The target was an H-type lectin domain-containing protein from Oscillatoriales.

Target sequence: MQSGNTYNGSYQDNTWKLNQGPVGERIFTRAVTFESKFAQPPKVVIGLSGLDVDGTKNNRVQVTAKNITESGFVVEYKTWYDTVLYSVWTNWVAYGE

Starting nanobody, numbered sequentially along the chain: QVQLVESGGGLVQAGGSLRLSCAASRSIYNLRRMGWYRQAPGKQRELVADISDRGFTMYADSVKGRFTIARDNAKNTAYLQMNSLKPEDTAVYYCNAKIKNGVVIELWGQGTQVTVSS

Predicted complex (target, then binder):
Amino acid sequence: MQSGNTYNGSYQDNTWKLNQGPVGERIFTRAVTFESKFAQPPKVVIGLSGLDVDGTKNNRVQVTAKNITESGFVVEYKTWYDTVLYSVWTNWVAYGE
Amino acid sequence: QVQLVESGGGLVQAGGSLRLSCAASRSIYNLRRMGWYRQAPGKQRELVADISDRGFTMYADSVKGRFTIARDNAKNTAYLQMNSLKPEDTAVYYCNAKIKNGVVIELWGQGTQVTVSS
Repeated sequence: MQSGNTYNGSYQDNTWKLNQGPVGERIFTRAVTFESKFAQPPKVVIGLSGLDVDGTKNNRVQVTAKNITESGFVVEYKTWYDTVLYSVWTNWVAYGE
Repeated sequence: QVQLVESGGGLVQAGGSLRLSCAASRSIYNLRRMGWYRQAPGKQRELVADISDRGFTMYADSVKGRFTIARDNAKNTAYLQMNSLKPEDTAVYYCNAKIKNGVVIELWGQGTQVTVSS
């Protein structure tokens, strides 16, 4: 069992564009590498632990663990329409053999 | 009462330019966003562009690269520079301001007609 957290946003990464851009679906991705390789791709549970948003717009955020392998996974941060996300925090747990 | 005072607009030939202005009638604490929506006859009002108090911008895909929004916080004023205008940009343009002070308060201007002839 391994666990961790992510913090991504406009304050630390100028490629984070979920605080701006065209109206519509917008996605940011981040790779997570496990400290110890699993024998097989684990199950990953990921959840939001914090948001910094523009409160003058509706909140729209989805986080997903994708491309899960024995070595890691990709966190996908998604928003849509006119939502402005400044920062998103997640906690994740991976378990398996 | 705070009011949004709009200026600019009018009739212009395709390929031309216009600059819209929108000023709050007095200083507003926590004026988080200013921008424009537009509505053509028979269509729903759509966001054109807006800008946060920190300078972050959003643009409708149809105007990106042609329109530029800017904000002068000292004057409580936003500006929309509209270049390379097309007949499909014809609409009533409404200034919008969003204030956040516990709750969100939204202000609308009276609207400014923009007509782009071909």

All structures and outcomes here were computed rather than measured, with the effect of each change inferred from the predicted interface.

The first candidate carried Y59V in the binder's CDR2, where Tyr59 formed a backbone-to-backbone hydrogen bond with target Val23. This replacement is expected to help, and the candidate became the template for further changes. Val59 kept the same bond, which needs no particular side chain, so the contacts did not explain the gain.

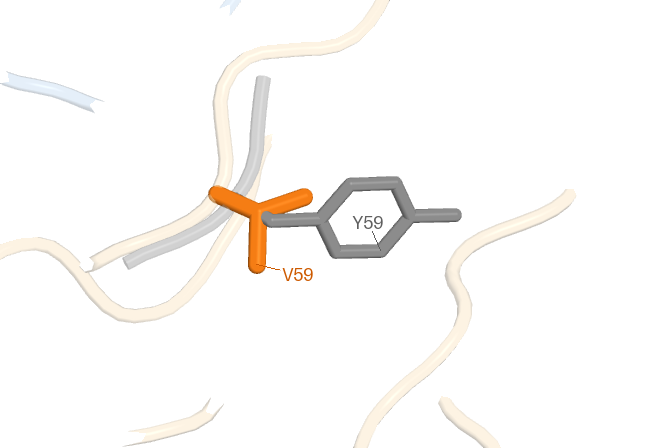
Y59V is shown with the old side chain gray and the new one orange; target residues, blue in other close-ups, are too distant to appear. Dashes in these pictures mark polar contacts in a single prediction; the text follows the consensus of the predictions, so the two can differ.

M58Y+K98Q changed Met58, which lay against target Gln20, Gly21, Val23, Arg26, Asp82 and Val84, and CDR3 residue Lys98, which touched target Thr56. The pair is expected to hurt badly and was dropped. The binder could no longer be placed reliably. A rigid tyrosine ring may have fitted poorly where flexible methionine had sat, but its effect could not be separated from that of K98Q.

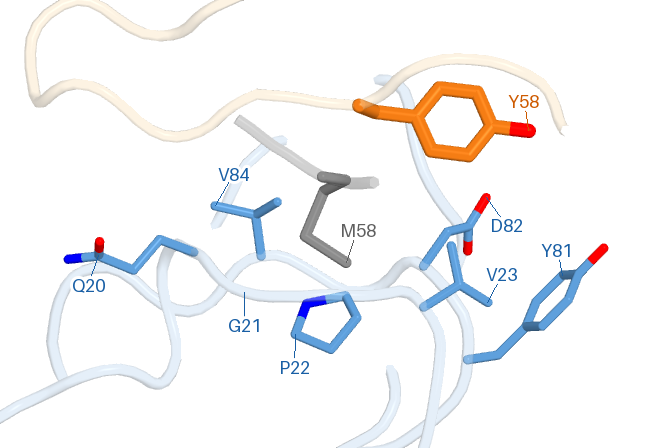
M58Y is shown among target Gln20, Gly21, Val23, Asp82 and Val84.

In M58I+V59W, the same Met58 was replaced along with Val59, whose only contact was the backbone bond to target Val23. Together they are expected to help, and both entered the template. Ile58 covered a smaller patch of the target, Gln20, Asp82 and Val84. Trp59 kept the Val23 bond, added a backbone bond to target Gly21 and rested against Gly21 and Pro22. A broad indole plausibly suited this glycine-proline surface, although either replacement could have contributed.

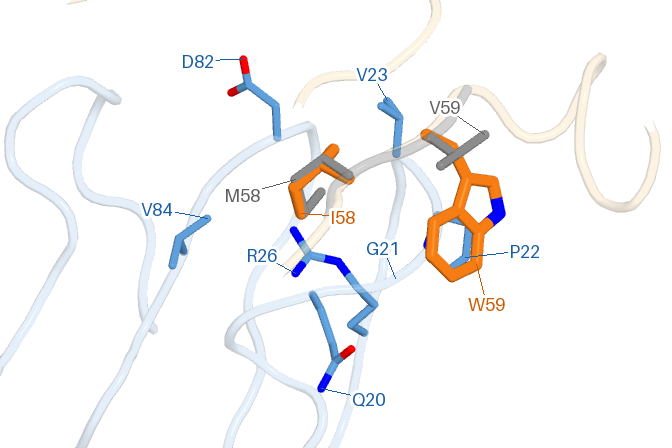
M58I+V59W is shown with target Gln20 through Val23, Arg26, Asp82 and Val84.

R33S replaced a CDR1 arginine that formed a salt bridge with target Asp54 and leaned on target Lys57 despite their like charges. It is expected to hurt severely, so Arg33 stayed. Ser33 only grazed target Thr56 and Lys57. Elsewhere, binder Ser52 gained a hydrogen bond to target Tyr86 and binder Arg54 a salt bridge to target Asp52, while binder Asp50 came close to target Asp54. That target carboxylate had exchanged a positive partner for a negative neighbour, a likely cause of the loss.

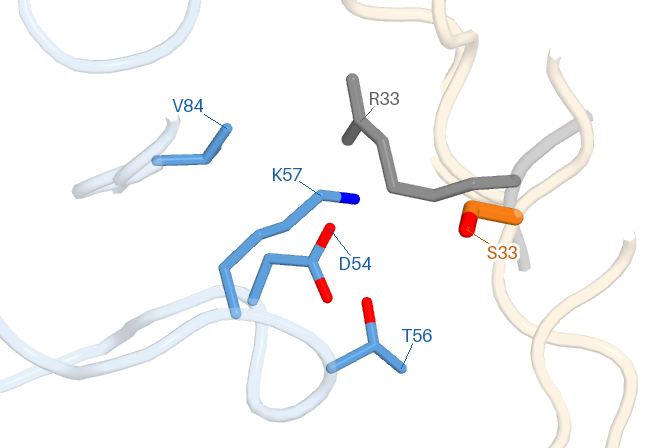
R33S is shown beside target Asp54, Thr56, Lys57 and Val84.

The next candidate, R54F+W59M, altered binder Arg54, hydrogen-bonded to target Tyr11, and Trp59, which ran along target Gly21, Pro22 and Val23. This combination is expected to do great harm, and the template stood. No dependable binding arrangement emerged. Losing the arginine's polar group, the tryptophan's flat surface or both could have been responsible.

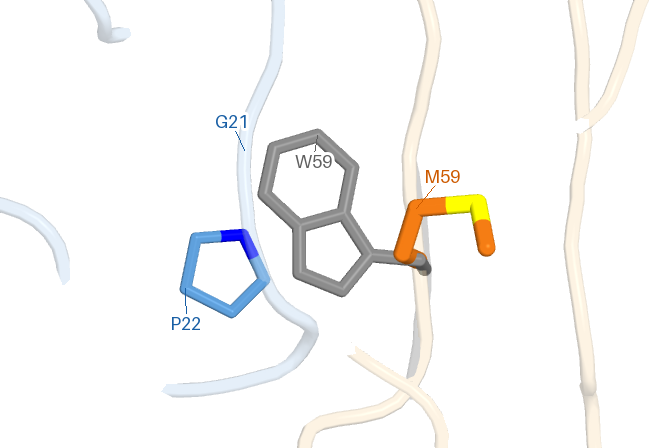
W59M, laid onto the template's pose, is shown near target Gly21 and Pro22.

Binder Thr57, whose backbone paired with that of target Gly21, was changed by T57S. The replacement is expected to make little difference and was not kept. Ser57 preserved the bond, though binder Phe56 lost contact with target Tyr86. The position appeared to work through its main chain, with little need for threonine's methyl group.

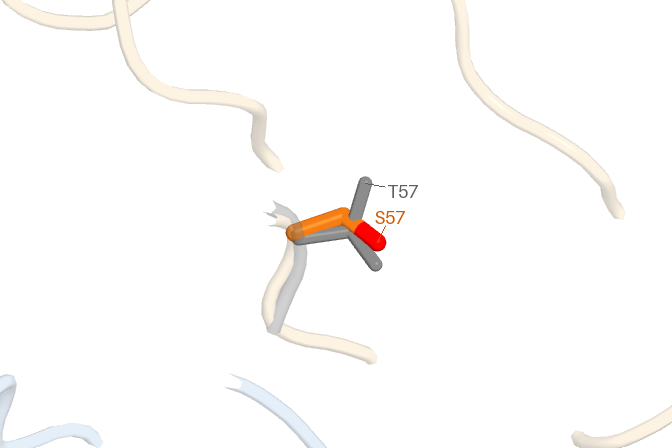
T57S is shown with no target residue near enough to draw.

T57S+W59Y combined that replacement with a change to Trp59, which covered target Gly21 and Pro22. The pair is expected to hurt, and it was set aside. The backbone bonds at both positions survived, but Tyr59 did not reproduce the tryptophan's packing, and binder Lys64 now touched Pro22. Since T57S alone had been about neutral, the smaller ring at position 59 was the probable cause.

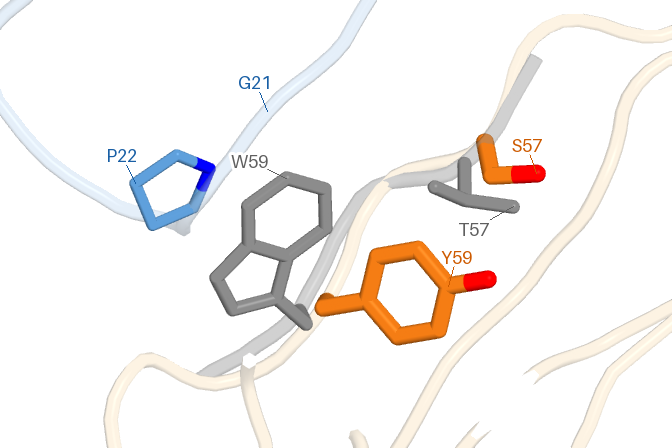
T57S+W59Y is shown alongside target Gly21 and Pro22.

F56L+V104Q involved Phe56 in CDR2, in contact with target Asn19, Gln20 and Tyr86, and Val104 in CDR3, in contact with target Thr56. These replacements are expected to hurt, and neither was carried forward. Leu56 still reached Asn19 and Tyr86 but not Gln20, while Gln104 stayed against Thr56. The cost may have come from reduced packing at binder position 56 or from a polar amide at 104.

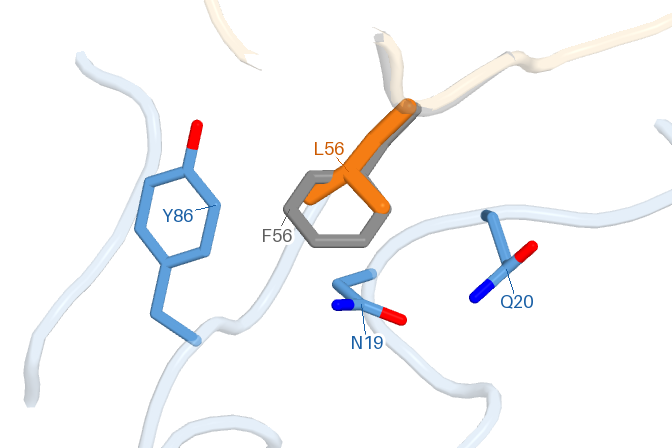
F56L is shown with target Asn19, Gln20 and Tyr86.

S52T+F56G replaced the same Phe56 together with binder Ser52, which only brushed target Tyr86. The combination is expected to help, and it became the template. Thr52 packed against target Asp54 and hydrogen-bonded to Tyr86, whereas Gly56 made just faint contact with target Asn19 and Val84.

The surrounding polar contacts also shifted. Binder Arg33 gained a hydrogen bond to the backbone of target Asp82, and its charge no longer sat close to that of target Lys57. That lysine traded its salt bridge with binder Asp50 for a hydrogen bond with framework Tyr37. Binder Arg54 left target Tyr11 for a salt bridge with target Asp52. Removing the ring may have let the loop settle while threonine filled space beside it, but neither replacement was tested alone.

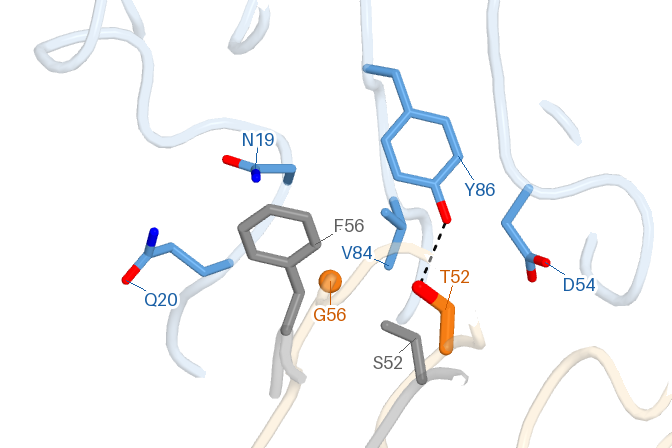
S52T+F56G is shown among target Asn19, Gln20, Asp54, Val84 and Tyr86.

In G56F+W59Y, the changes fell on the lightly engaged Gly56 and on Trp59, which now lay against target Gln20, Gly21 and Pro22. They are expected to hurt greatly, so the template was retained. The prediction gave no trustworthy placement. Tyrosine had already looked inferior at position 59, and the returning phenylalanine may also have crowded the rearranged interface.

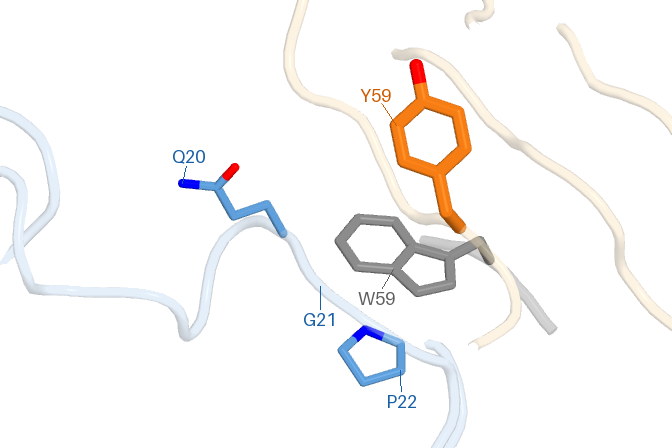
W59Y is shown next to target Gln20, Gly21 and Pro22.

R32S+I58K altered CDR1 residue Arg32, which rested on target Thr56, and Ile58, which sat against target Val23, Asp82 and Val84. Severe harm is expected from this pair, and it was discarded. The binder's position became uncertain. Placing a charge between the target's valines could have been costly even with Asp82 nearby, though the loss of Arg32 may also have mattered.

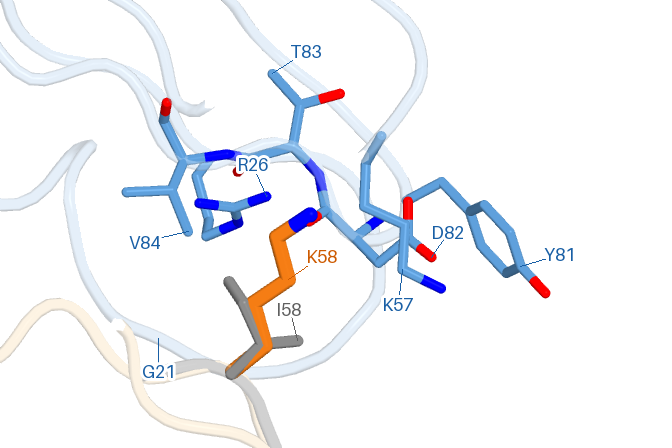
I58K, overlaid on the template's pose, is shown with target Arg26, Lys57, Tyr81, Asp82 and Val84.

Candidate R33N+G56D replaced Arg33, which engaged target Asp54, Lys57 and the Asp82 backbone, and Gly56, which skimmed target Asn19 and Val84. It is expected to hurt substantially and was not adopted. Asn33 lost the arginine's contacts and scarcely reached target Thr56, while Asp56 hydrogen-bonded to target Asn19 and touched Tyr86. Binder Asp50 and Arg54 regained their earlier partners, but binder Tyr37, Thr52 and Thr57 lost contacts with target Lys57, Asp54 and Asn19, respectively. As with R33S, new contacts apparently could not make up for the missing salt bridge, although G56D may have added its own cost.

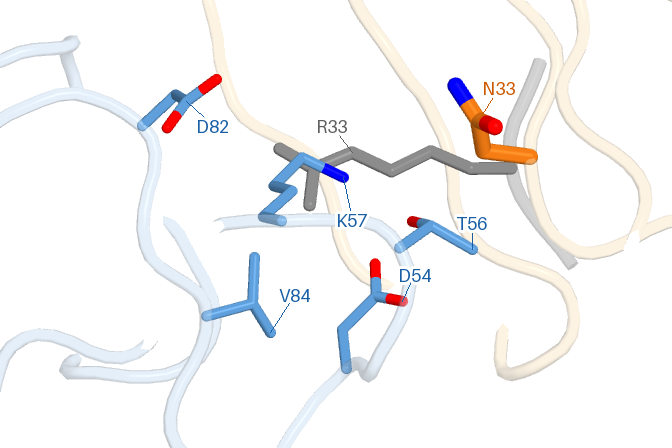
R33N is shown with target Asp54, Thr56, Lys57, Asp82 and Val84.

T52R exchanged the binder threonine that touched target Asp54 and hydrogen-bonded to target Tyr86. On its own, this replacement is expected to hurt badly, and Thr52 remained. No reliable complex was predicted. Although a positive charge near Asp54 might seem attractive, arginine was probably too large for a site that had accommodated serine and threonine.

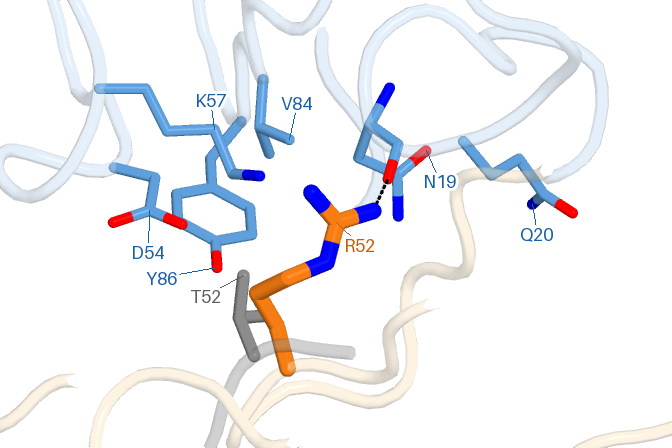
T52R is shown amid target Asn19, Gln20, Asp54, Lys57, Val84 and Tyr86.

I58M+W59Y put the starting residues in place of Ile58, on target Val23, Asp82 and Val84, and Trp59, along target Gln20 through Val23. The reversion is expected to hurt greatly, leaving the template unchanged. Met58 spread over more of the target, but Tyr59 kept only the backbone bond to Val23. Among other shifts, binder Arg33 swapped its hydrogen bond from target Asp82 to Thr56, and target Lys57 returned from binder Tyr37 to Asp50. Methionine's wider reach evidently did not compensate, and the lost tryptophan contacts were a likely part of the cost.

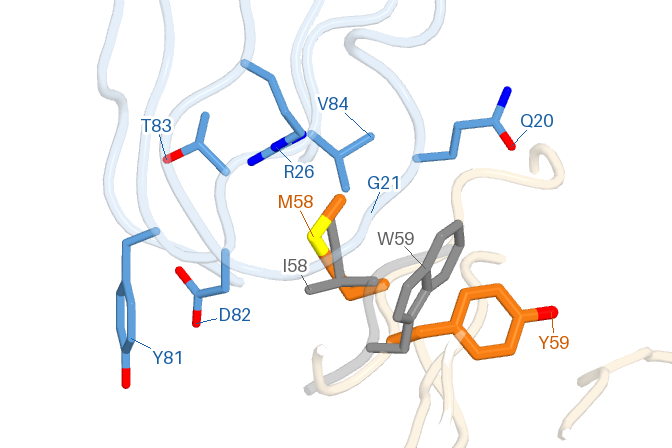
I58M+W59Y is shown with target Gln20, Gly21, Arg26 and Tyr81 through Val84.

N101D changed Asn101, a CDR3 residue with no persistent target contact. It is expected neither to help nor to hurt appreciably, and it was not kept. Asp101 likewise found no steady partner, which probably explained why the added charge mattered so little.

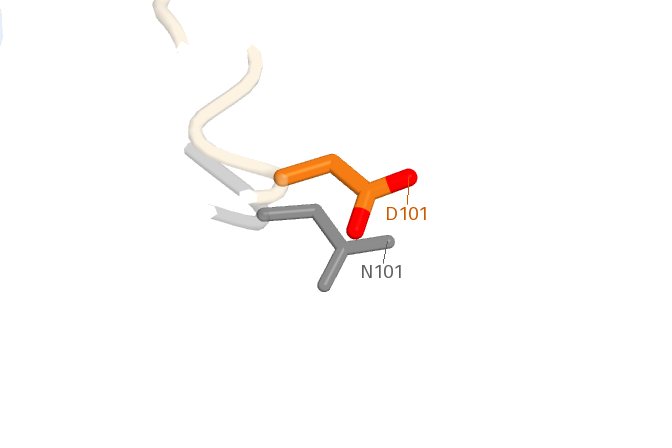
N101D is shown without target residues, none being close enough.

D50E lengthened binder Asp50, which in this template made only marginal contact with target Lys57. Essentially no change is expected, and the template kept its aspartate. Glu50 approached the like charge of target Asp82, as binder Asp53 did that of target Asp54. Binder Arg33 gained a hydrogen bond to target Thr56, while Tyr37 lost its bond to target Lys57. These shifts did not clearly account for the neutral result.

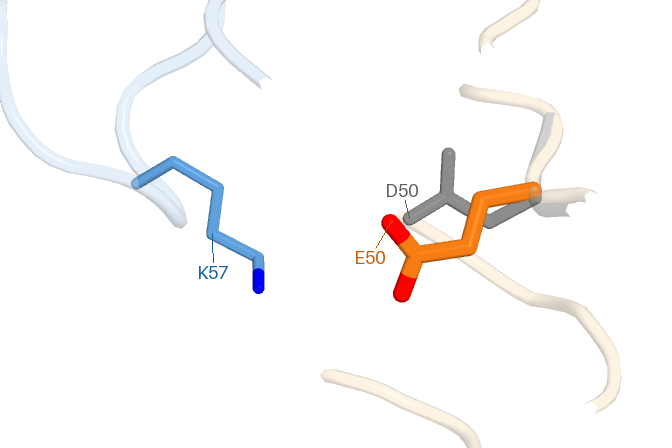
D50E is shown beside target Lys57.

The best design overall carried S52T+F56G+M58I+Y59W relative to the start, all in CDR2. Together these replacements are expected to help greatly, although the modelled interface was only moderately confident.

Final sequence: QVQLVESGGGLVQAGGSLRLSCAASRSIYNLRRMGWYRQAPGKQRELVADITDRGGTIWADSVKGRFTIARDNAKNTAYLQMNSLKPEDTAVYYCNAKIKNGVVIELWGQGTQVTVSS

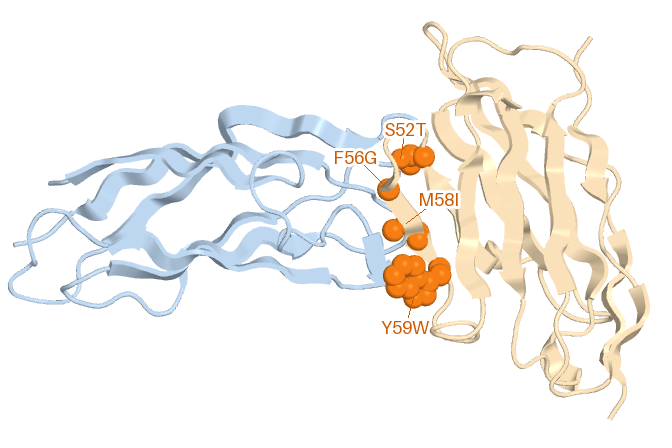
The final complex is shown with the target pale blue, the binder pale orange and the side chains that differ from the start as orange spheres.

For this target, the predictions favored a CDR2 whose backbone at positions 57 and 59 paired with target Asn19, Gly21 and Val23. Threonine or serine served at 57, while 59 did best with a broad tryptophan ring over target Gly21 and Pro22, next to a hydrophobic Ile58 against target Val23 and Val84. They also favored a long, positive Arg33 reaching target Asp54, and a small, hydroxyl-bearing Thr52 at target Tyr86, combined with glycine at binder position 56. Binder Arg54 met target Asp52, Tyr37 met target Lys57, and Arg32, Lys98 and Val104 gathered around target Thr56, though none of these was tested alone.

The predictions disfavored short polar residues at binder position 33, arginine at 52 and every candidate that gave up Trp59. Tyrosine or lysine at 58 also looked risky, on the evidence of paired replacements only. Extra contacts elsewhere did not rescue candidates that had lost Arg33 or Trp59, so those are the first side chains to preserve.